Mutational analysis of a minibinder against ribosomal protein L23

The starting design was an 81-residue helical minibinder, modelled with its first, third and fourth helices against 50S ribosomal protein L23 from a marine metagenome. All structures and effects on binding described here are computed estimates that have not been tested by experiment.

Target sequence: MNVNNQYAFKVDVNSTKREIKKAVEEYFSVEVNKVRVLKVKGKSKRSRFRIKKRPNWKKAYVSLAEGQTIDVGME

Starting design: MDLVERIIDKLFRRMRRRGIKVSSKDYELAVRALREIKERGLSEEEGVDLIHRVLTKNGMPVIFLIVMQLAVEMLYEALSQ

Predicted structure:
């Protein structure tokens, strides 16, 4: 549920706020108010074969202008 | 056209309508990645991790990462009913 018109995406660690804003605005035809980013370290995960290191990634929190939503389910 | 191709086609047609360049190699990579997720029965988290790894390795712009996360969500929604 998107209580504050906020959406979250996993992106590459090298992605910038400007790139993320542009991508969201272009694809979804919305106005992005703010982009916040948080770097997340990839955790080591034991699999059946060996310990596997997951790559680092960036979590992007995208806030839209009031009254706008992202159409995820598009039918 | 199978479920994977329907999902990717829908999302990538929208990308093209927005003026975002999508090559046939981009399309094929996306289809292969989503198909692997479906056929291997990966969890949604594992599927997104695969997408992140594959697209990053191929130098894909961030728009593709965002769109492919939608593709994974659509895949699991469709598989659930």
């Amino acid at each position: 549920m998107n209580v504050n018109n906020q959406y979250a995406f996993k992106v590459d660690v090298n992605s910038t706020k400007r790139e993320i804003k542009k991508a969201v605005e272009e694809y979804f035809s919305v106005e992005v108010n703010k982009v916040r980013v948080l770097k997340v370290k990839g955790k080591s995960k034991r699999s059946r074969f060996r310990i596997k290191k997951r790559p680092n990634w960036k979590k992007a929190y995208v806030s839209l202008a009031e009254g706008q939503t992202i159409d995820v389910g598009m039918e | 056209m199978d479920l994977v191709e329907r999902i990717i086609d829908k999302l990538f047609r929208r990308m093209r309508r927005r003026g975002i360049k999508v090559s046939s190699k981009d399309y094929e990579l996306a289809v292969r990645a989503l198909r692997e997720i479906k056929e291997r029965g990966l969890s949604e988290e594992e599927g997104v991790d695969l997408i992140h790894r594959v697209l990053t390795k191929n130098g894909m712009p961030v728009i593709f990462l965002i769109v492919m996360q939608l593709a994974v969500e659509m895949l699991y929604e469709a598989l659930s009913q």

Helix 4 of the binder lay across a largely hydrophobic patch that included target F9, V11, A23, Y27, F28 and V72. Helix 1 gathered around target Y27 and reached target M74 and E75, while helix 3 met target K10, V11, D12 and W57. Mutations are numbered on the binder, and each mutant was built from and compared with the best design so far, called the current lead.

D49Y left the modelled interface about the same. In helix 3, D49 had formed a salt bridge with target K10, whereas tyrosine rested against target R54 and W57 and hydrogen-bonded to W57. The new contacts may have offset the lost charge pair. The starting design remained the current lead.

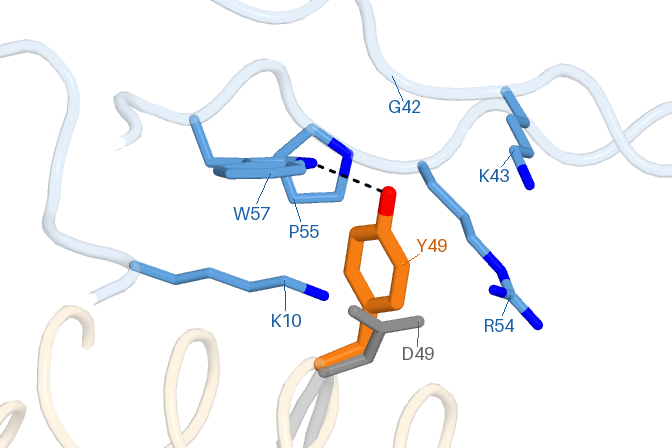
D49Y near target K10, R54 and W57, with the old side chain in gray, the new one in orange and target residues in blue. Throughout, dashed lines are the polar contacts of just the one model drawn; the text follows the consensus of the predictions, so the two can differ.

With L11I+E45M+I63F, the modelled interface deteriorated severely, and the mutant was dropped. No reliable binding position was found. Binder L11 had made a backbone hydrogen bond to target Y27, I63 had touched target A23 and Y27, and E45 had had no consistent partner. Crowding around Y27 was a possible cause, but no single mutation could be blamed.

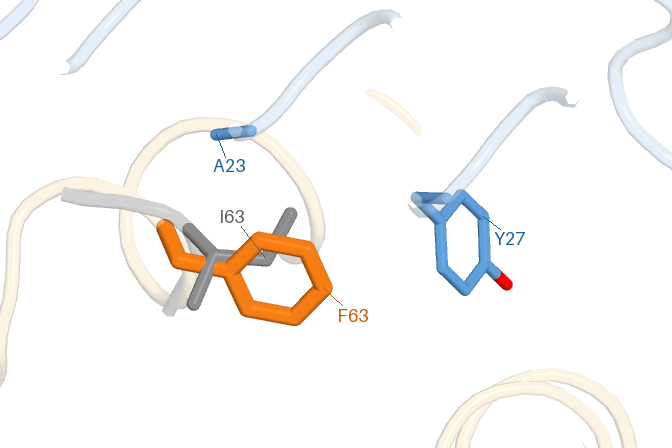
I63F with target A23 and Y27.

H52W improved the modelled interface and became the current lead. Histidine in helix 3 had touched target W57 and hydrogen-bonded to the backbone of target V11. Tryptophan preserved both interactions and also lay against target K10, V11, D12 and P55, while binder T56 settled against D12. The larger ring probably covered surface that histidine could not reach, while still offering an NH donor.

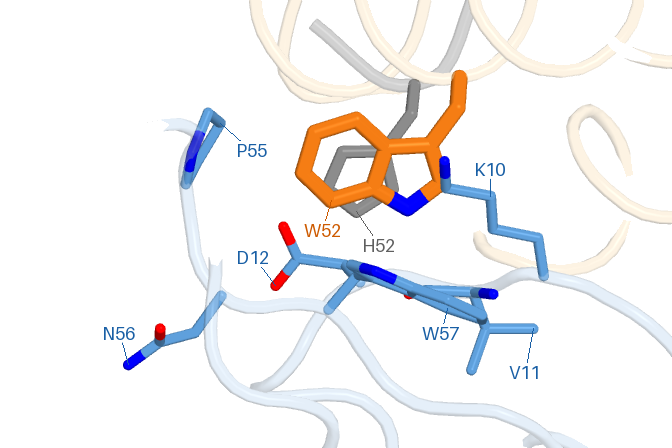
H52W among target K10, V11, D12, P55, N56 and W57.

The mutant D49K+E73K+E77Q produced no appreciable change and was not retained. Lysine at 49 gave up the salt bridge to target K10 and found no regular partner. In helix 4, K73 reached target V72 where glutamate had made no lasting contact, and the faint contact of position 77 shifted from target M74 to V72 and G73. Once again the salt bridge appeared dispensable.

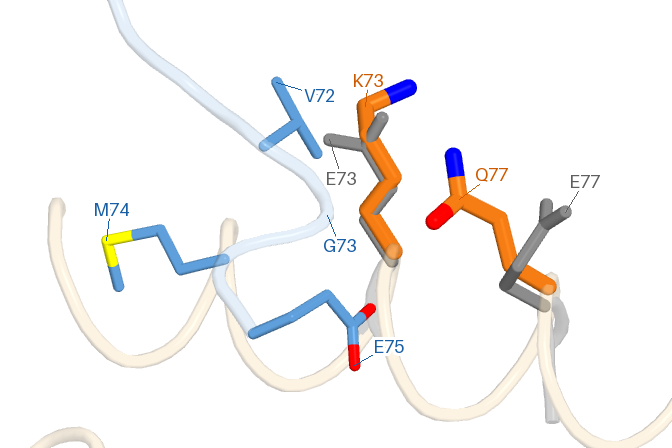
E73K and E77Q near target V72, G73, M74 and E75.

A large deterioration of the modelled interface followed V67Y+L70I+E73N, which was discarded. Position 67 moved from target Y27 to F28, I70 kept leucine's contacts with target F28 and V72, and N73 stayed clear of the target. Binder L11, R14 and M15 all lost interactions with Y27, although binder R18 and I20 gained contact with it and L11 met target V72. The bulky Y67 may have disturbed the seating of helix 1, but it was not tested alone.

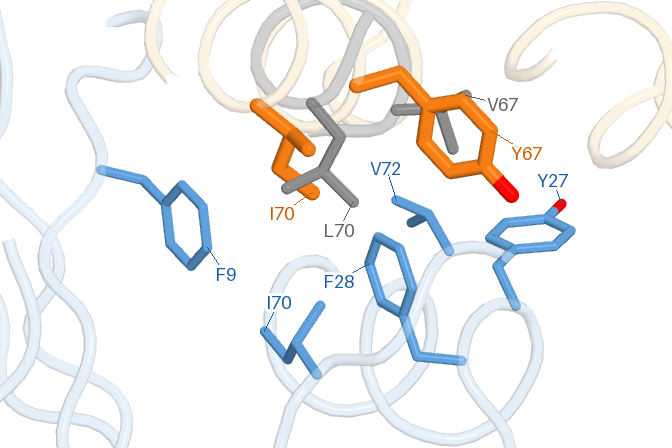
L70I and V67Y with target F9, Y27, F28, I70 and V72.

I66Y caused the modelled interface to deteriorate sharply, so the current lead stood. Isoleucine in helix 4 had nestled against target F9 and F28, and with tyrosine the binder could no longer be placed with confidence. This hydrophobic site probably lacked room for a long, rigid ring with a polar tip.

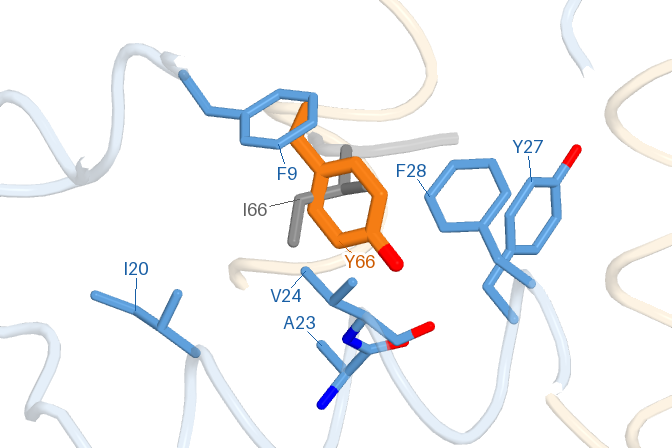
I66Y among target F9, I20, A23, V24, Y27 and F28.

After L70H the modelled interface was essentially unchanged, and the mutation was not adopted. Histidine kept leucine's contacts with target F28 and V72 and added a hydrogen bond to the backbone of target D71. Binder I7 and I66 gained contacts with target M74 and V24, respectively, but the L11 bond to target Y27 and the T56 contact with target D12 disappeared. Gains and losses seemed to balance.

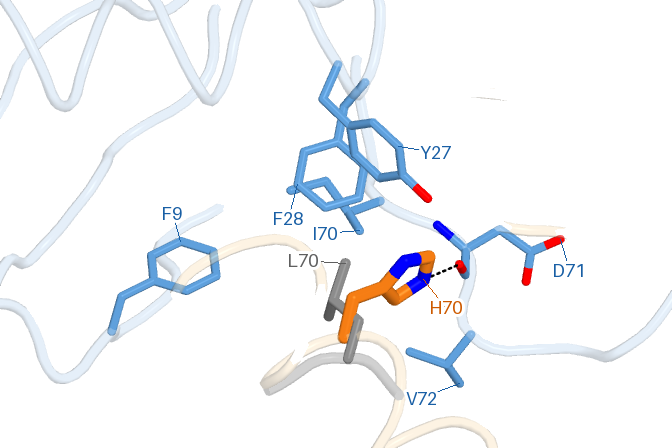
L70H with target F9, Y27, F28, I70, D71 and V72.

The modelled interface improved with L70Y+E73D+E77L, and this mutant took over as the current lead. Tyrosine extended leucine's contacts with target F28 and V72 to target I70 and D71, and hydrogen-bonded to the D71 backbone. D73 only grazed target V72, but L77 rested against it, replacing a glutamate that had merely brushed target M74. Binder I66 gained target V24, while I63 lost target Y27. Fuller coverage around V72 was a plausible explanation, though the credit could not be divided; the D71 bond had not sufficed in L70H.

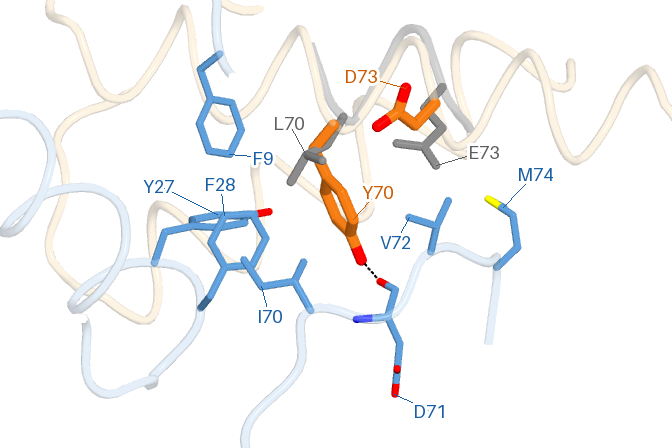
L70Y and E73D with target F9, Y27, F28, I70, D71, V72 and M74.

Under R14Y the modelled interface deteriorated, and arginine was kept. Both side chains touched target Y27, but one turn along helix 1, binder R18 lost its contact with target E26 and its hydrogen bond to the Y27 backbone. The aromatic ring may have displaced this neighbour without adding a partner of its own.

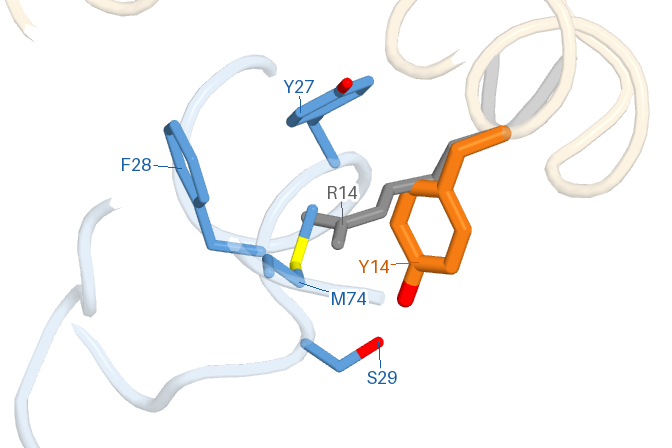
R14Y beside target Y27, F28, S29 and M74.

T56V made little difference to the modelled interface and was not carried forward. Valine in helix 3 touched target D12 just as the similarly shaped threonine had, suggesting that the hydroxyl contributed little in this background.

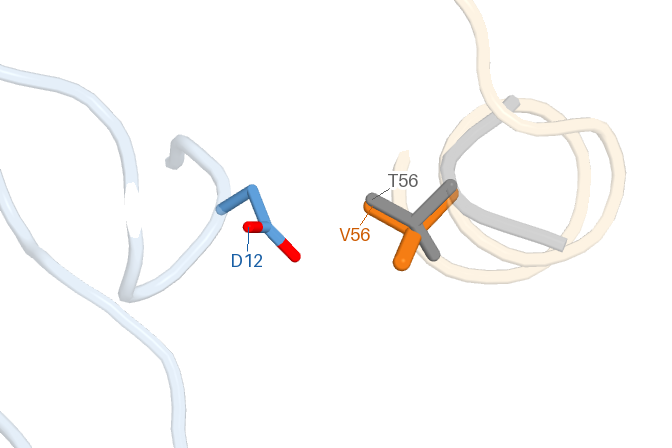
T56V beside target D12.

The modelled interface deteriorated with L65Q, leaving the current lead in place. Leucine in helix 4 had lain against target V11, and glutamine traded that contact for a hydrogen bond to the backbone of target D12. Binder D49 also gained a salt bridge with target R54, and W52 reached target N56. These additions apparently did not repay the loss of nonpolar cover over V11.

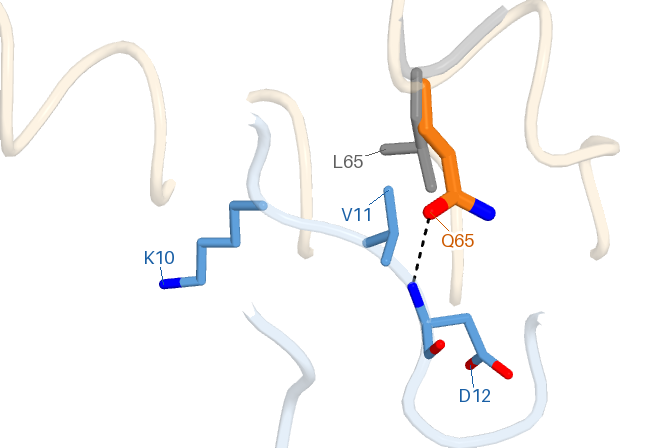
L65Q with target K10, V11 and D12.

R6E+R18K+L77F had no clear effect on the modelled interface and was set aside. Binder R6 had only skimmed target M74, and glutamate had no consistent contact. K18 kept a hydrogen bond to target S29 and leaned on Y27, but lacked arginine's contact with target E26 and its bonds to the E26 and Y27 backbone. F77 touched target G73 as well as V72. These positions seemed tolerant, although opposing effects could have cancelled.

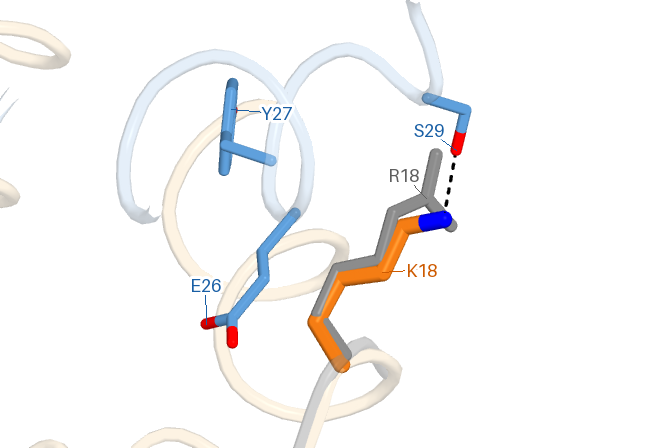
R18K with target E26, Y27 and S29.

For I7A+V62I+L65H the modelled interface deteriorated, and the mutations were not kept. Binder A7 still reached target M74, and I62 retained target V11 while exchanging E19 for I20 and A23. H65 left V11 and made only glancing contact with target K10. Binder R18 and I63 gained contacts with target Y27, and D49 paired with target R54. The loss at V11 echoed L65Q, though the other mutations may have contributed.

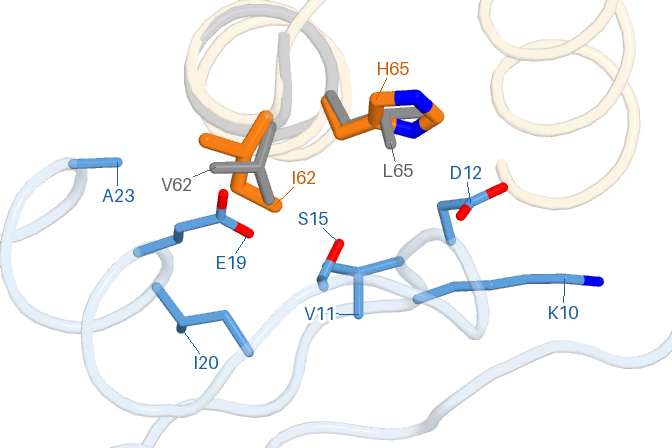
V62I and L65H with target K10, V11, D12, S15, E19, I20 and A23.

The modelled interface held steady with R18Q, so the current lead was unchanged. Glutamine kept the hydrogen bonds to the backbone of target E26 and Y27, lost the one to target S29, and leaned on Y27 instead of E26. A neutral hydrogen-bond donor thus seemed able to stand in for arginine here.

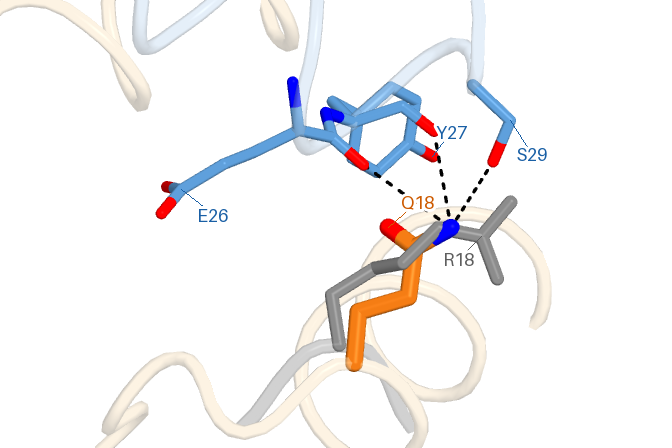
R18Q with target E26, Y27 and S29.

R14L+R18Y+V67L brought a steep deterioration of the modelled interface and was rejected. No dependable arrangement of the complex emerged. All three original residues had engaged target Y27, and R18 had also bonded to target E26 and S29. Replacing them together may have dismantled the fit around Y27, but their separate effects were unresolved.

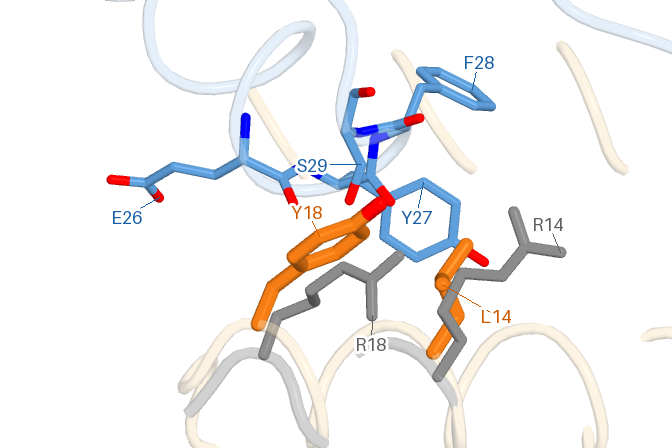
R18Y and R14L with target E26, Y27, F28 and S29, the mutant overlaid on the earlier design's pose.

With R14Y+D49E+Q69I, the modelled interface deteriorated greatly, and the current lead was retained. The binder's position on the target became uncertain. R14 had touched target Y27, and D49 had paired with target K10. Q69 in helix 4 had lain against target F9 and K10 and hydrogen-bonded to the K10 backbone, which an isoleucine side chain cannot do. Since R14Y alone had done less harm and position 49 had tolerated other changes, Q69I was a likely but unproven contributor.

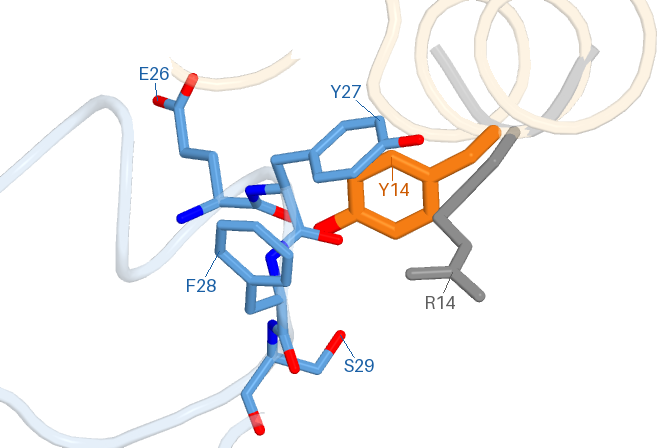
R14Y with target E26, Y27, F28 and S29, the mutant overlaid on the earlier design's pose.

K10R+L65K+I66V led the modelled interface to deteriorate and was not taken further. Binder K10 had by now only grazed target G73, M74 and E75, whereas arginine touched M74 and bonded to its backbone. K65 formed a salt bridge with target D12 but abandoned V11, and the smaller V66 kept target F9 and F28 but lost V24. Binder D49 gained target R54, and I63 regained target Y27. The new interactions seemingly failed to compensate for thinner hydrophobic contact along helix 4.

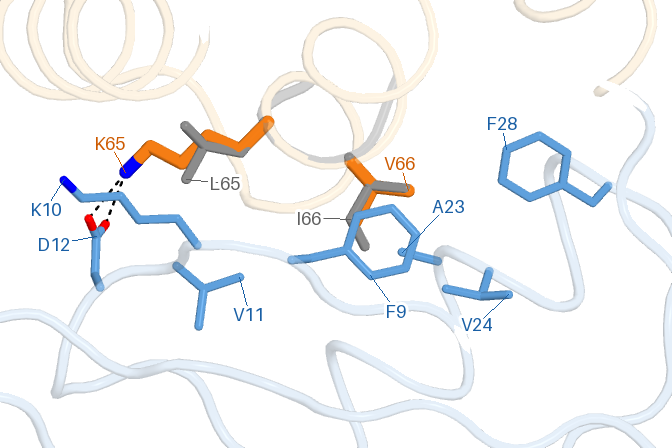
I66V and L65K with target F9, K10, V11, D12, A23, V24 and F28.

R14D left the modelled interface much as it was and was not adopted. Aspartate still touched target Y27 despite the charge reversal. Binder R18 and Y70 gained contact with Y27 while losing contact with target E26 and D71, respectively, and binder I20 reached E26. Unlike R14Y, this mutation spared the hydrogen bonds of R18, suggesting that compatibility with that neighbour mattered more than charge.

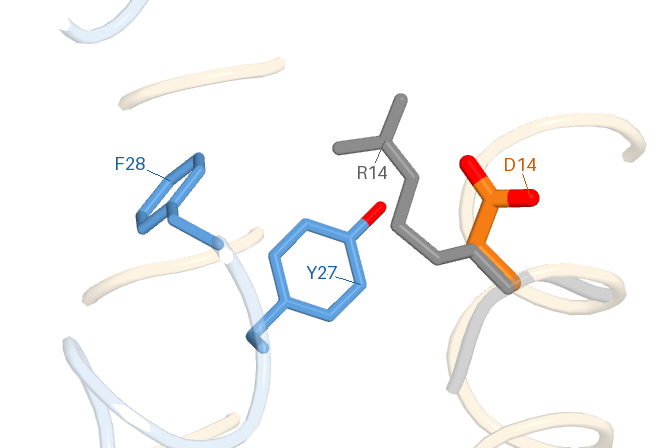
R14D with target Y27 and F28.

L11S+Y70H+M74V improved the modelled interface and became the current lead. Binder L11 had bonded to target Y27 through its backbone, and S11, which brought a small hydroxyl side chain, also hydrogen-bonded to Y27. H70 kept target F28 and the bond to the D71 backbone but gave up tyrosine's other contacts. Binder V74 touched target V72 in addition to target M74, which methionine had already reached. A closer fit at Y27 or V72 may have helped, but the contacts did not identify the source of the gain.

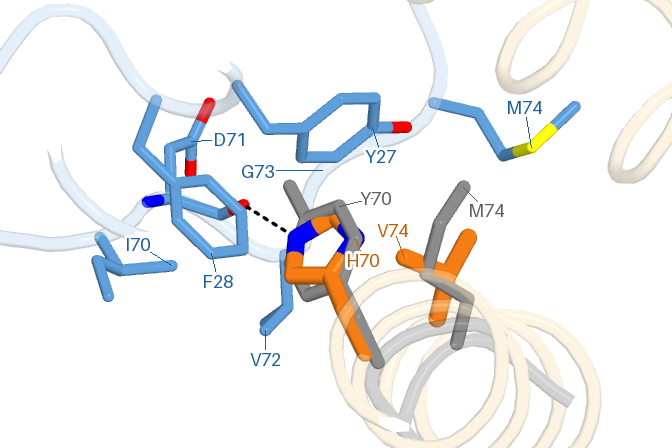
Y70H and M74V with target Y27, F28, I70, D71, V72, G73 and M74.

This mutant was the best design overall and carried L11S+H52W+L70H+E73D+M74V+E77L relative to the start. Its modelled interface was greatly improved over that of the starting design and was predicted with confidence.

Final design: MDLVERIIDKSFRRMRRRGIKVSSKDYELAVRALREIKERGLSEEEGVDLIWRVLTKNGMPVIFLIVMQHAVDVLYLALSQ

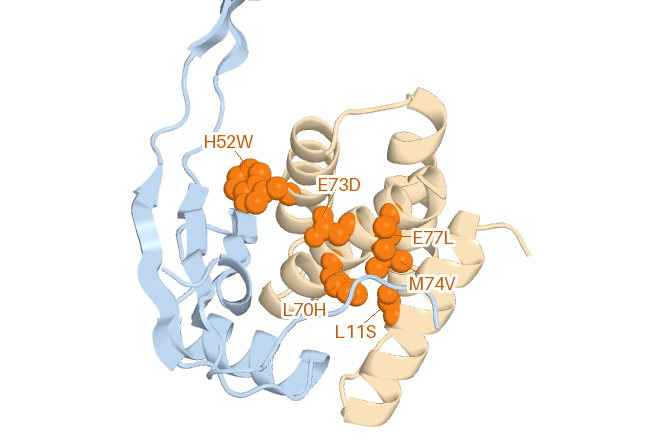
The final complex, with the target in pale blue, the binder in pale orange and side chains that differ from the start as orange spheres.

The predictions favored a binder whose helix 4 covered the target's hydrophobic patch with aliphatic side chains, notably L65 against target V11 and I66 against target F9, V24 and F28. In helix 3 they favored tryptophan at 52, between target K10, V11, P55 and W57, the only improvement traced to a single mutation. The best design also held hydrogen bonds to the target backbone, from Q69 to K10 and from a polar ring at 70 to D71, and placed nonpolar V74 and L77 against target V72. Target Y27 was surrounded by binder S11, R14, M15 and V67, with a hydrogen-bond donor at 18 and I63 nearby on target A23. Positions 49 and 56 appeared forgiving, and positive charge was not required at 14 or 18.

The predictions disfavored tyrosine at 66 or 14, and polar replacements at 65 even when these gained a hydrogen bond or salt bridge. Larger residues at 63 or 67, and isoleucine at 69, appeared only in combinations that fared very poorly, so they remained suspect without being individually implicated.